Tuning a nanobody against a bacterial dehydratase

The target, 3-hydroxyacyl-[acyl-carrier-protein] dehydratase from Flavobacteriaceae: MLTDFYQTERYQLHEGVLNATVKLNPQHDIFKGHFPNNPVMPGVCMLQIFKELSEQGLNKKLFIKECSNVKFMALINPETHSVLDIVIGISETEEGFKIKASATFDTITALKVSALLREQL

The starting binder, a 118-residue nanobody: QWQLVESGGGLVQAGGSLRLSCTASGFTFRNSYFGWYRQTAGNEREWVAFIIPEGVTIYADSVKGRFTISRDNAKNTVYLQMNSLKPEDTAVYYCAAVSLRDLGKGHWGQGTPVTVSS

Modelled complex:
């Protein structure tokens, strides 16, 4: 879905823990509109990245059913902090896939999310 | 072409309520992400609330329980219901949208000022 928005540089899913490194494209048109001359990573784009990485690891198409416990702790400027380390804990339940995700730059945690993802039929 | 127009701001006493509206045109409303941001003089914009196409809502801790974001797909409108307003809520409120489909674009409105007096 997020075409040309980021590249995955490192990716590992081991024992329900997904570790990834992504590099943002600061030239992406989303950043031109969010915001002109002051690019800020939209929180919704981070949610989309967490979902897309989970889809890749599970080899499934998913949608976000619920999203809880969201903490926005630092703004991400893709021109100065384009490389993000992402950790996603994934648990399969009868309701779907529960995830706990975080994004970090330079040892600073910018965002934490708890969500329930479900497979799209 | 995307357009976002905010309305509903004004002057209100602490403890009062306001309902902001963001009307969007020229695009696929129901597949877009929408958010409200606010900015006080001399500060960066802060996130207030956003809503995804699936209907999930997310709030900043400072407004949780007092503010409610919602969308009306038939009217192409996103709302921010602000209850129990505090002087600290005084800001210019901006509606922003992110389209993740074919064009992958961000948009924002011109803002609507809200003043909460004590």
């Amino acid at each position: 879905m997020l075409t040309d928005f980021y590249q995955t540089e490192r990716y590992q899913l081991h024992e329900g823990v997904l570790n990834a490194t992504v590099k943002l494209n600061p030239q992406h048109d989303i950043f031109k509109g969010h915001f002109p001359n002051n690019p800020v990573m939209p929180g919704v784009c981070m949610l989309q990245i967490f979902k897309e990485l989970s889809e890749q690891g599970l080899n499934k198409k998913l949608f976000i059913k619920e999203c809880s416990n969201v903490k926005f702790m630092a703004l991400i400027n893709p021109e100065t902090h384009s490389v993000l380390d992402i950790v996603i804990g994934i648990s399969e339940t009868e309701e779907g896939f529960k995830i706990k995700a975080s994004a970090t730059f330079d040892t600073i945690t910018a965002l934490k999310v708890s969500a329930l993802l479900r497979e799209q039929l | 072409q995307w357009q976002l127009v905010e309305s509903g701001g004004g002057l209100v006493q602490a403890g009062g309520s306001l309902r902001l509206s963001c009307t969007a045109s020229g695009f696929t409303f129901r597949n877009s992400y929408f958010g409200w941001y606010r900015q006080t003089a001399g500060n960066e914009r802060e996130w207030v609330a956003f809503i995804i196409p699936e209907g999930v809502t997310i709030y900043a801790d400072s407004v949780k329980g007092r503010f409610t974001i919602s969308r009306d797909n038939a009217k192409n409108t996103v709302y921010l219901q602000m209850n129990s307003l505090k002087p600290e809520d005084t800001a210019v409120y901006y509606c922003a949208a992110v389209s993740l489909r074919d064009l992958g674009k961000g948009h924002w409105g011109q803002g609507t000022p809200v003043t909460v007096s004590s």

The site spans helices, strands and loops. Binder residues Tyr33, Phe50 and Val98, one from each binding loop (CDR1 to CDR3), converge on target Val44. CDR2 also lies against target Ile64, Glu66 and Cys67, while the nanobody's framework covers target His34, Phe35 and Phe72. Numbering is sequential along each chain and follows no antibody scheme.

All structures and binding outcomes here are computed predictions, not measurements. Each mutant is built from and compared with the baseline, the best design so far.

Mutant 1. The computed binding outlook for D102R with L103G is positive. In CDR3, Leu103 only grazes target Asp29, whereas Gly103 makes a backbone hydrogen bond to target His28. Position 102 has no stable partner before or after. Binder Trp47 gains target Val70, and binder Gly104 loses its backbone bond to target Ile30. Glycine's flexibility may help the loop settle, but neither change is tested alone. Both enter the baseline.

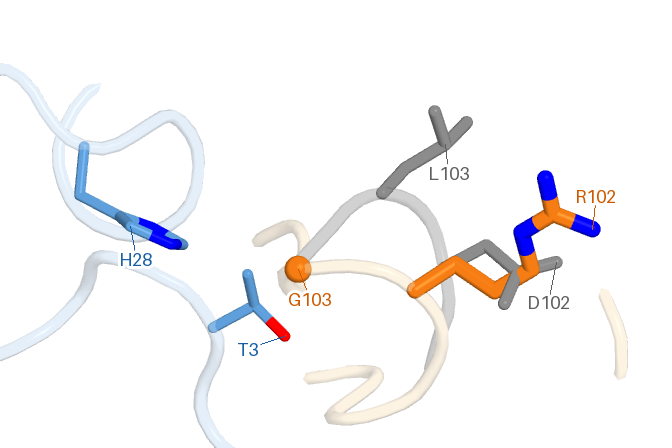
L103G and D102R near target Thr3 and His28, with the old binder overlaid on the new pose, old side chains gray, new ones orange and target residues blue. The close-ups each come from a single predicted structure, whose polar contacts are dashed; the discussion ignores those that don't recur across predictions.

Mutant 2. Our calculations indicate that E54Y with V56A disfavors complex formation. In CDR2, Tyr54 rests on target Phe63, where Glu54 has no lasting contact, but Ala56 trades valine's packing on target Glu66 for a brush with target Lys65. Binder Trp47 and Phe50 also lose target Val70 and Leu47, respectively. These losses may outweigh the new aromatic contact, and the baseline stands.

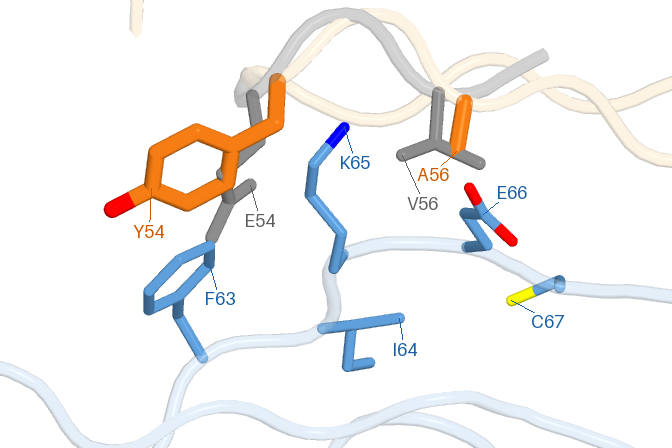
V56A and E54Y beside target residues Phe63 to Cys67.

Mutant 3. Here is the call for V56R: predicted binding is sharply down. Binder Val56 lies against target Glu66, and with arginine there the nanobody cannot be placed reliably. Although a nearby glutamate could attract a positive charge, the long side chain may lack room against this strand. Valine stays.

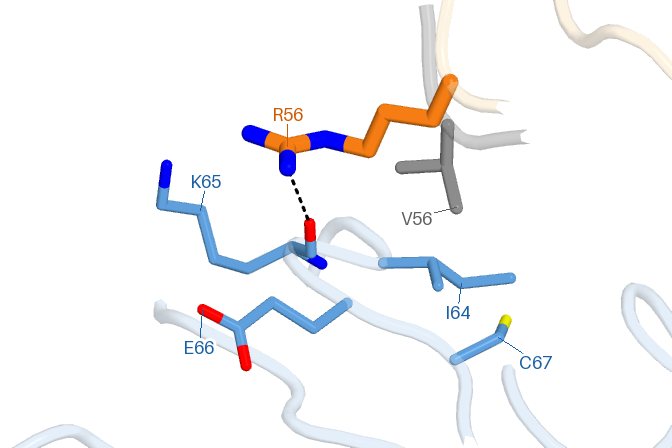
V56R beside target Ile64, Lys65, Glu66 and Cys67.

Mutant 4. The modelled outlook for Y33F with V98A is negative. Binder Phe33 keeps tyrosine's contact with target Val44, but Ala98 gives up valine's packing on target Ile30, Pro42 and Val44. Binder Phe50 also loses target Leu47. An underfilled hydrophobic patch is a plausible cause, though the changes are not separated. Neither is kept.

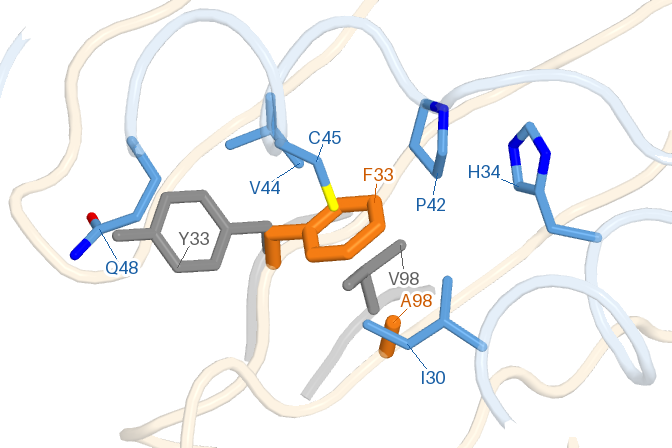
Y33F and V98A among target Ile30, Pro42, Val44 and Gln48.

Mutant 5. Our calculations indicate that I58W disfavors the complex. In CDR2, tryptophan retains isoleucine's contacts with target Cys67 and Val70 and adds Leu47. Binder Trp108 gains target Gly33, while binder Trp47 loses target Val70. The larger ring may disturb neighboring packing, so touching more residues need not mean fitting better. Ile58 stays.

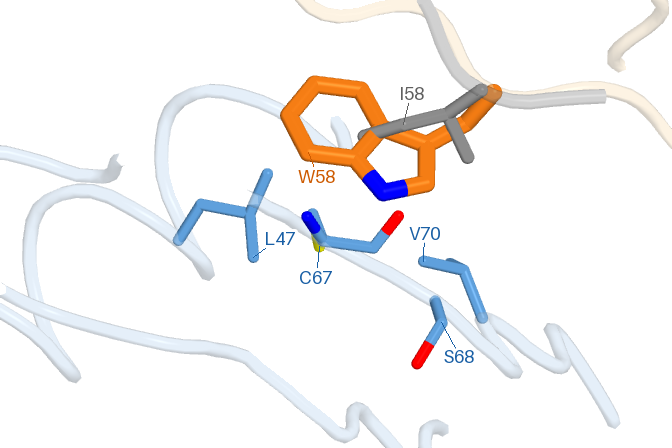
I58W with target Leu47, Cys67, Ser68 and Val70.

Mutant 6. Here is the call for Y33F, I52L and V98I: predicted binding is about flat. Binder Phe33 still meets target Val44, Leu52 firms up isoleucine's marginal contact with target Ile64, and Ile98 adds target His34 to valine's partners. These conservative changes bring no clear net benefit and are not retained.

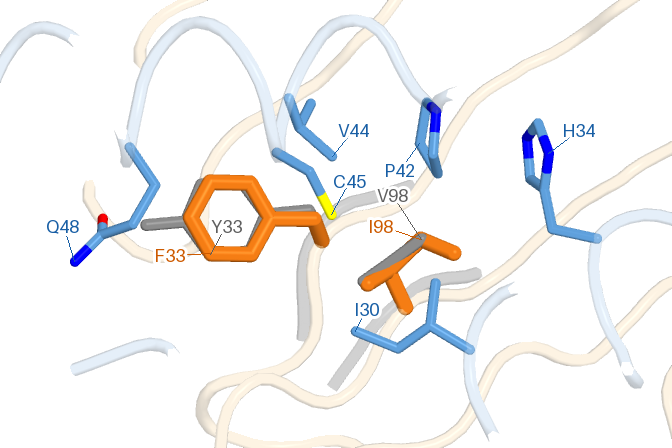
V98I and Y33F among target Ile30, His34, Pro42, Val44 and Gln48.

Mutant 7. The predicted outlook for I52L, E54Y and V98L is positive. Binder Leu52 sits more fully against target Ile64. Tyr54, replacing an unengaged glutamate, packs on target Phe63 and hydrogen-bonds to target Gln120, which suits a ring bearing a hydroxyl. Leu98 keeps target Pro42 but loses Ile30 and Val44. In the framework, Glu44 gains a hydrogen bond to target Asn38 and Trp108 to the backbone of target Gly33, while contacts with target Val70 and Leu47 lapse. The credit belongs to the combination, which becomes the baseline.

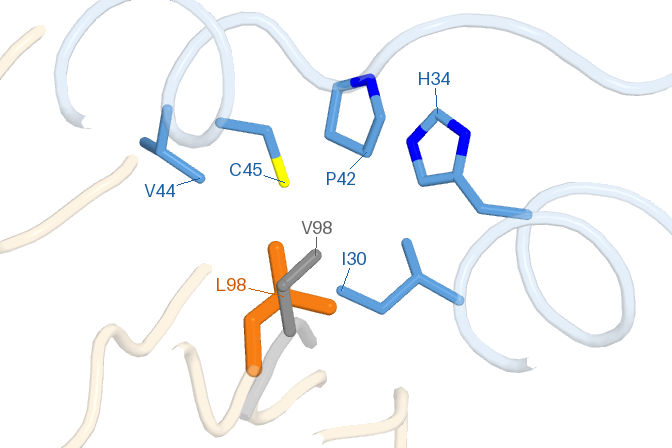
V98L among target Ile30, His34, Pro42, Val44 and Cys45.

Mutant 8. Our calculations indicate that Y54E with L98I disfavors binding. Binder Glu54 loses the bond to target Gln120 and only skims target Phe63 and Ile64. Ile98 reaches target Ile30, Val44 and Cys45 as well as Pro42, and binder Asp61 forms a salt bridge with target Lys71. These gains apparently cannot replace the tyrosine, and the baseline holds.

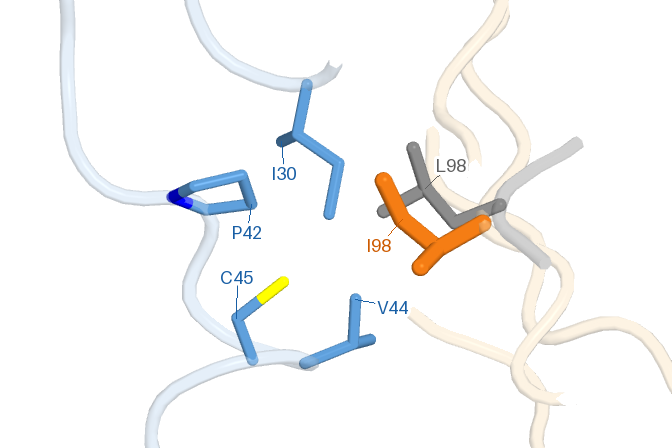
L98I with target Ile30, Pro42, Val44 and Cys45.

Mutant 9. Here is the call for F50L: expected binding is steeply down. Either side chain at this CDR2 position touches target Val44, and binder Leu98 merely shifts from target Pro42 to Ile30. The contacts do not explain so large a drop, though the flat ring may brace its neighbors. Phe50 stays.

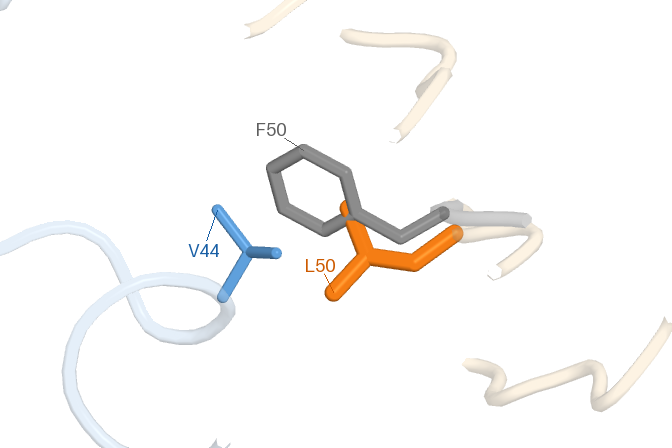
F50L next to target Val44.

Mutant 10. The computed outlook for Y54D is strongly negative. Binder Asp54 hardly reaches target Phe63 and Ile64, and the bond to target Gln120 disappears. This single change isolates the value of tyrosine here: a short, charged side chain seems ill suited to covering a hydrophobic ring. Tyr54 remains.

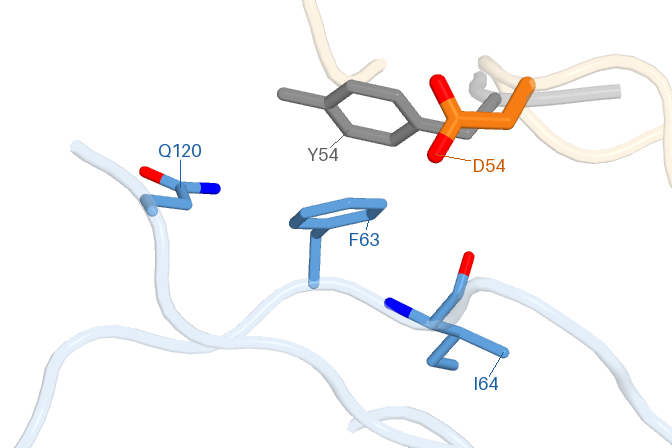
Y54D with target Phe63, Ile64 and Gln120.

Mutant 11. Our calculations indicate that Y33K with L52N strongly disfavors the complex. In the baseline, Tyr33 touches target Val44 and hydrogen-bonds to target Gln48, while Leu52 covers target Ile64. The mutant yields no trustworthy arrangement. Burying charged or polar groups against these hydrocarbon side chains is probably costly, but either change could be responsible. Both are dropped.

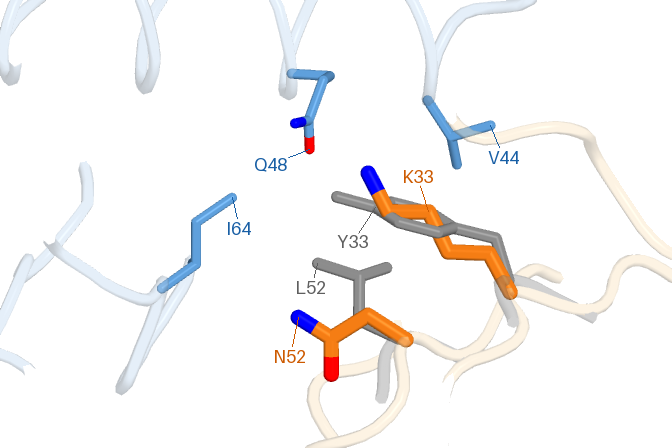
Y33K and L52N overlaid on the baseline pose, with target Val44, Gln48 and Ile64.

Mutant 12. Here is the call for V56A: predicted binding is up. Binder Val56 now touches target Ile64 through Cys67, whereas alanine touches only Glu66. Trimming the side chain may relieve crowding against the strand. Ala56 and Tyr54 fare poorly in mutant 2, which lacks Leu52 and Leu98, so their value appears to depend on context. Ala56 joins the baseline.

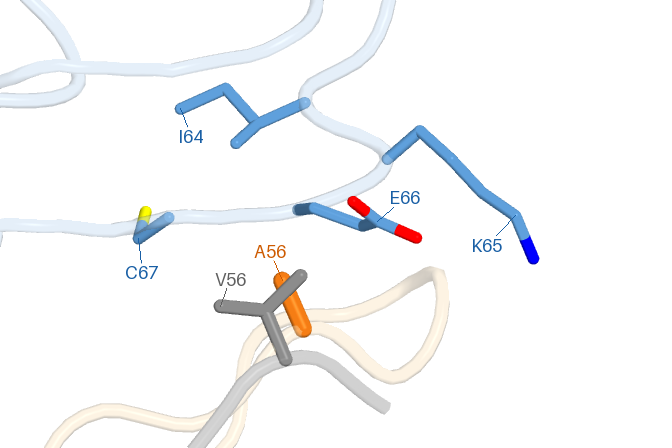
V56A along target Ile64, Lys65, Glu66 and Cys67.

Mutant 13. The modelled outlook for A56V, L98H and R101Y is strongly negative. Binder Val56 regains its wider strand contacts, position 98 moves from target Ile30 to Val44, and Tyr101, like arginine, scarcely meets target Met1. Binder Ile58 gains target Val70. Reversing the alanine change probably costs something, and polar histidine in a hydrophobic patch may cost more. None is kept.

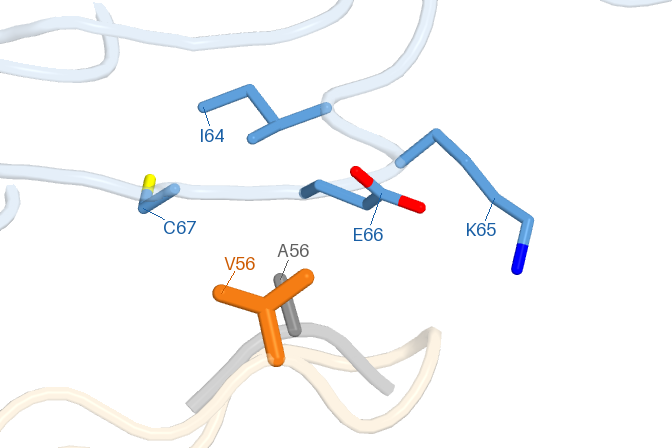
A56V against target residues Ile64 to Cys67.

Mutant 14. Our calculations indicate that Y33S with I58S heavily disfavors binding. The baseline's Tyr33 engages target Val44 and Gln48, and its Ile58 meets target Cys67. With serines, the placement is too uncertain to read contacts. Shrinking both side chains plausibly removes too much packing surface, and the baseline is unchanged.

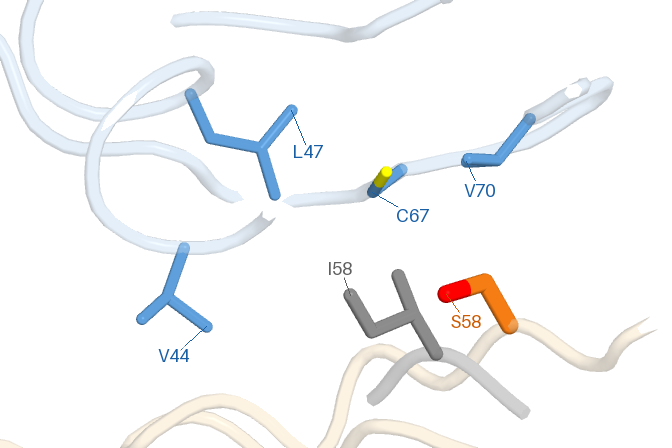
I58S with target Val44, Leu47, Cys67 and Val70.

Mutant 15. Here is the call for Y33Q: computed binding is roughly flat. Binder Gln33 only brushes tyrosine's partners, target Val44 and Gln48, but binder Ile58 gains target Val70 and binder Leu100 gains target Phe5. These contacts may compensate, suggesting that a ring at position 33 is not essential. The baseline keeps tyrosine.

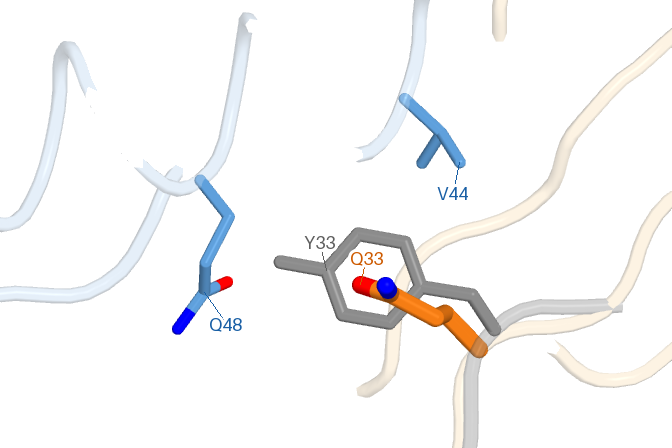
Y33Q beside target Val44 and Gln48.

Mutant 16. The predicted outlook for L98I with G104S is neutral. Binder position 98 exchanges target Ile30 for Pro42 and Cys45. Gly104 lightly touches target His28 through Ile30, whereas Ser104 hydrogen-bonds to the backbone of target Met1 and Thr3 and packs on Leu2. Bonds to a possibly mobile chain end may be worth little. Neither change is adopted.

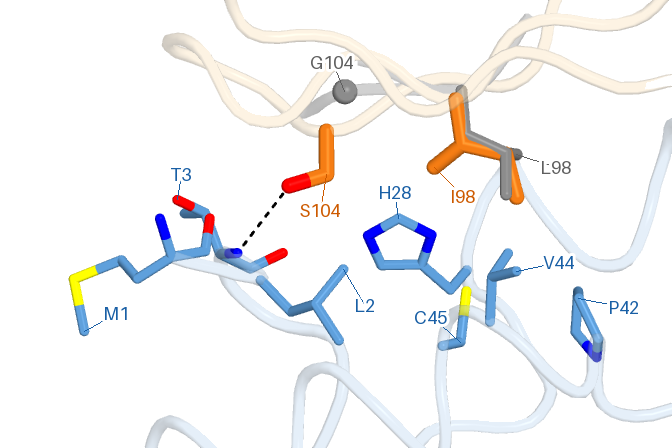
L98I and G104S with target Met1, Leu2, Thr3, Pro42 and Cys45.

Mutant 17. Our calculations indicate that F50R with L100I strongly disfavors complex formation. Binder Phe50 and Leu100 rest on target Val44 and Gln48, respectively, and the mutant has no dependable pose. A charge beside that valine is the likelier culprit, given position 50's sensitivity in mutant 9, but L100I is not tested alone. Both are discarded.

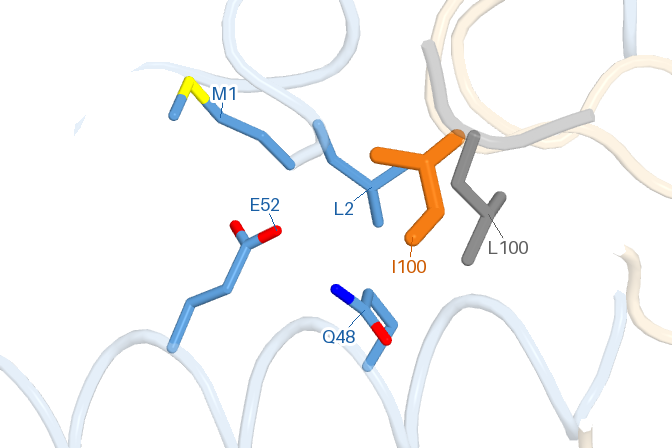
L100I overlaid on the baseline pose, with target Met1, Leu2, Gln48 and Glu52.

The best design is mutant 12, carrying I52L, E54Y, V56A, V98L, D102R and L103G. Its interface is modelled with confidence, and its predicted binding is far better than the starting nanobody's.

Its sequence: QWQLVESGGGLVQAGGSLRLSCTASGFTFRNSYFGWYRQTAGNEREWVAFILPYGATIYADSVKGRFTISRDNAKNTVYLQMNSLKPEDTAVYYCAALSLRRGGKGHWGQGTPVTVSS

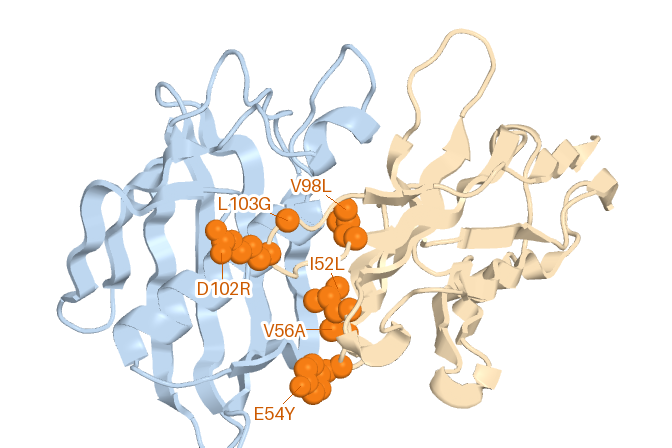
The whole final complex, with the target pale blue, the binder pale orange and side chains that differ from the start as orange spheres.

For this target, the predictions favor a closely fitted CDR2. The clearest evidence supports Phe50 over target Val44, Tyr54 reaching target Phe63 and Gln120, and, once Leu52 and Leu98 are present, a small Ala56 against target Glu66. Medium-sized hydrophobic side chains appear to suit binder positions 52, 58 and 98, facing target Ile64, Cys67 and Ile30. Binder position 33 accepts glutamine as well as tyrosine. The favored design also carries Arg102 and Gly103, supported only as a pair, and covers target His34, Phe35 and Phe72 with framework residues Tyr37, Arg45, Trp47 and Trp108, which are never varied.

The predictions argue against losing the ring at binder position 50, or placing an acid at 54, arginine at 56 or tryptophan at 58. Less directly, they discourage small or polar replacements at 52, 58 and 98. They favor side chains that fit together over extra contacts alone, so a change that disappoints in one combination can deserve another test in a new one.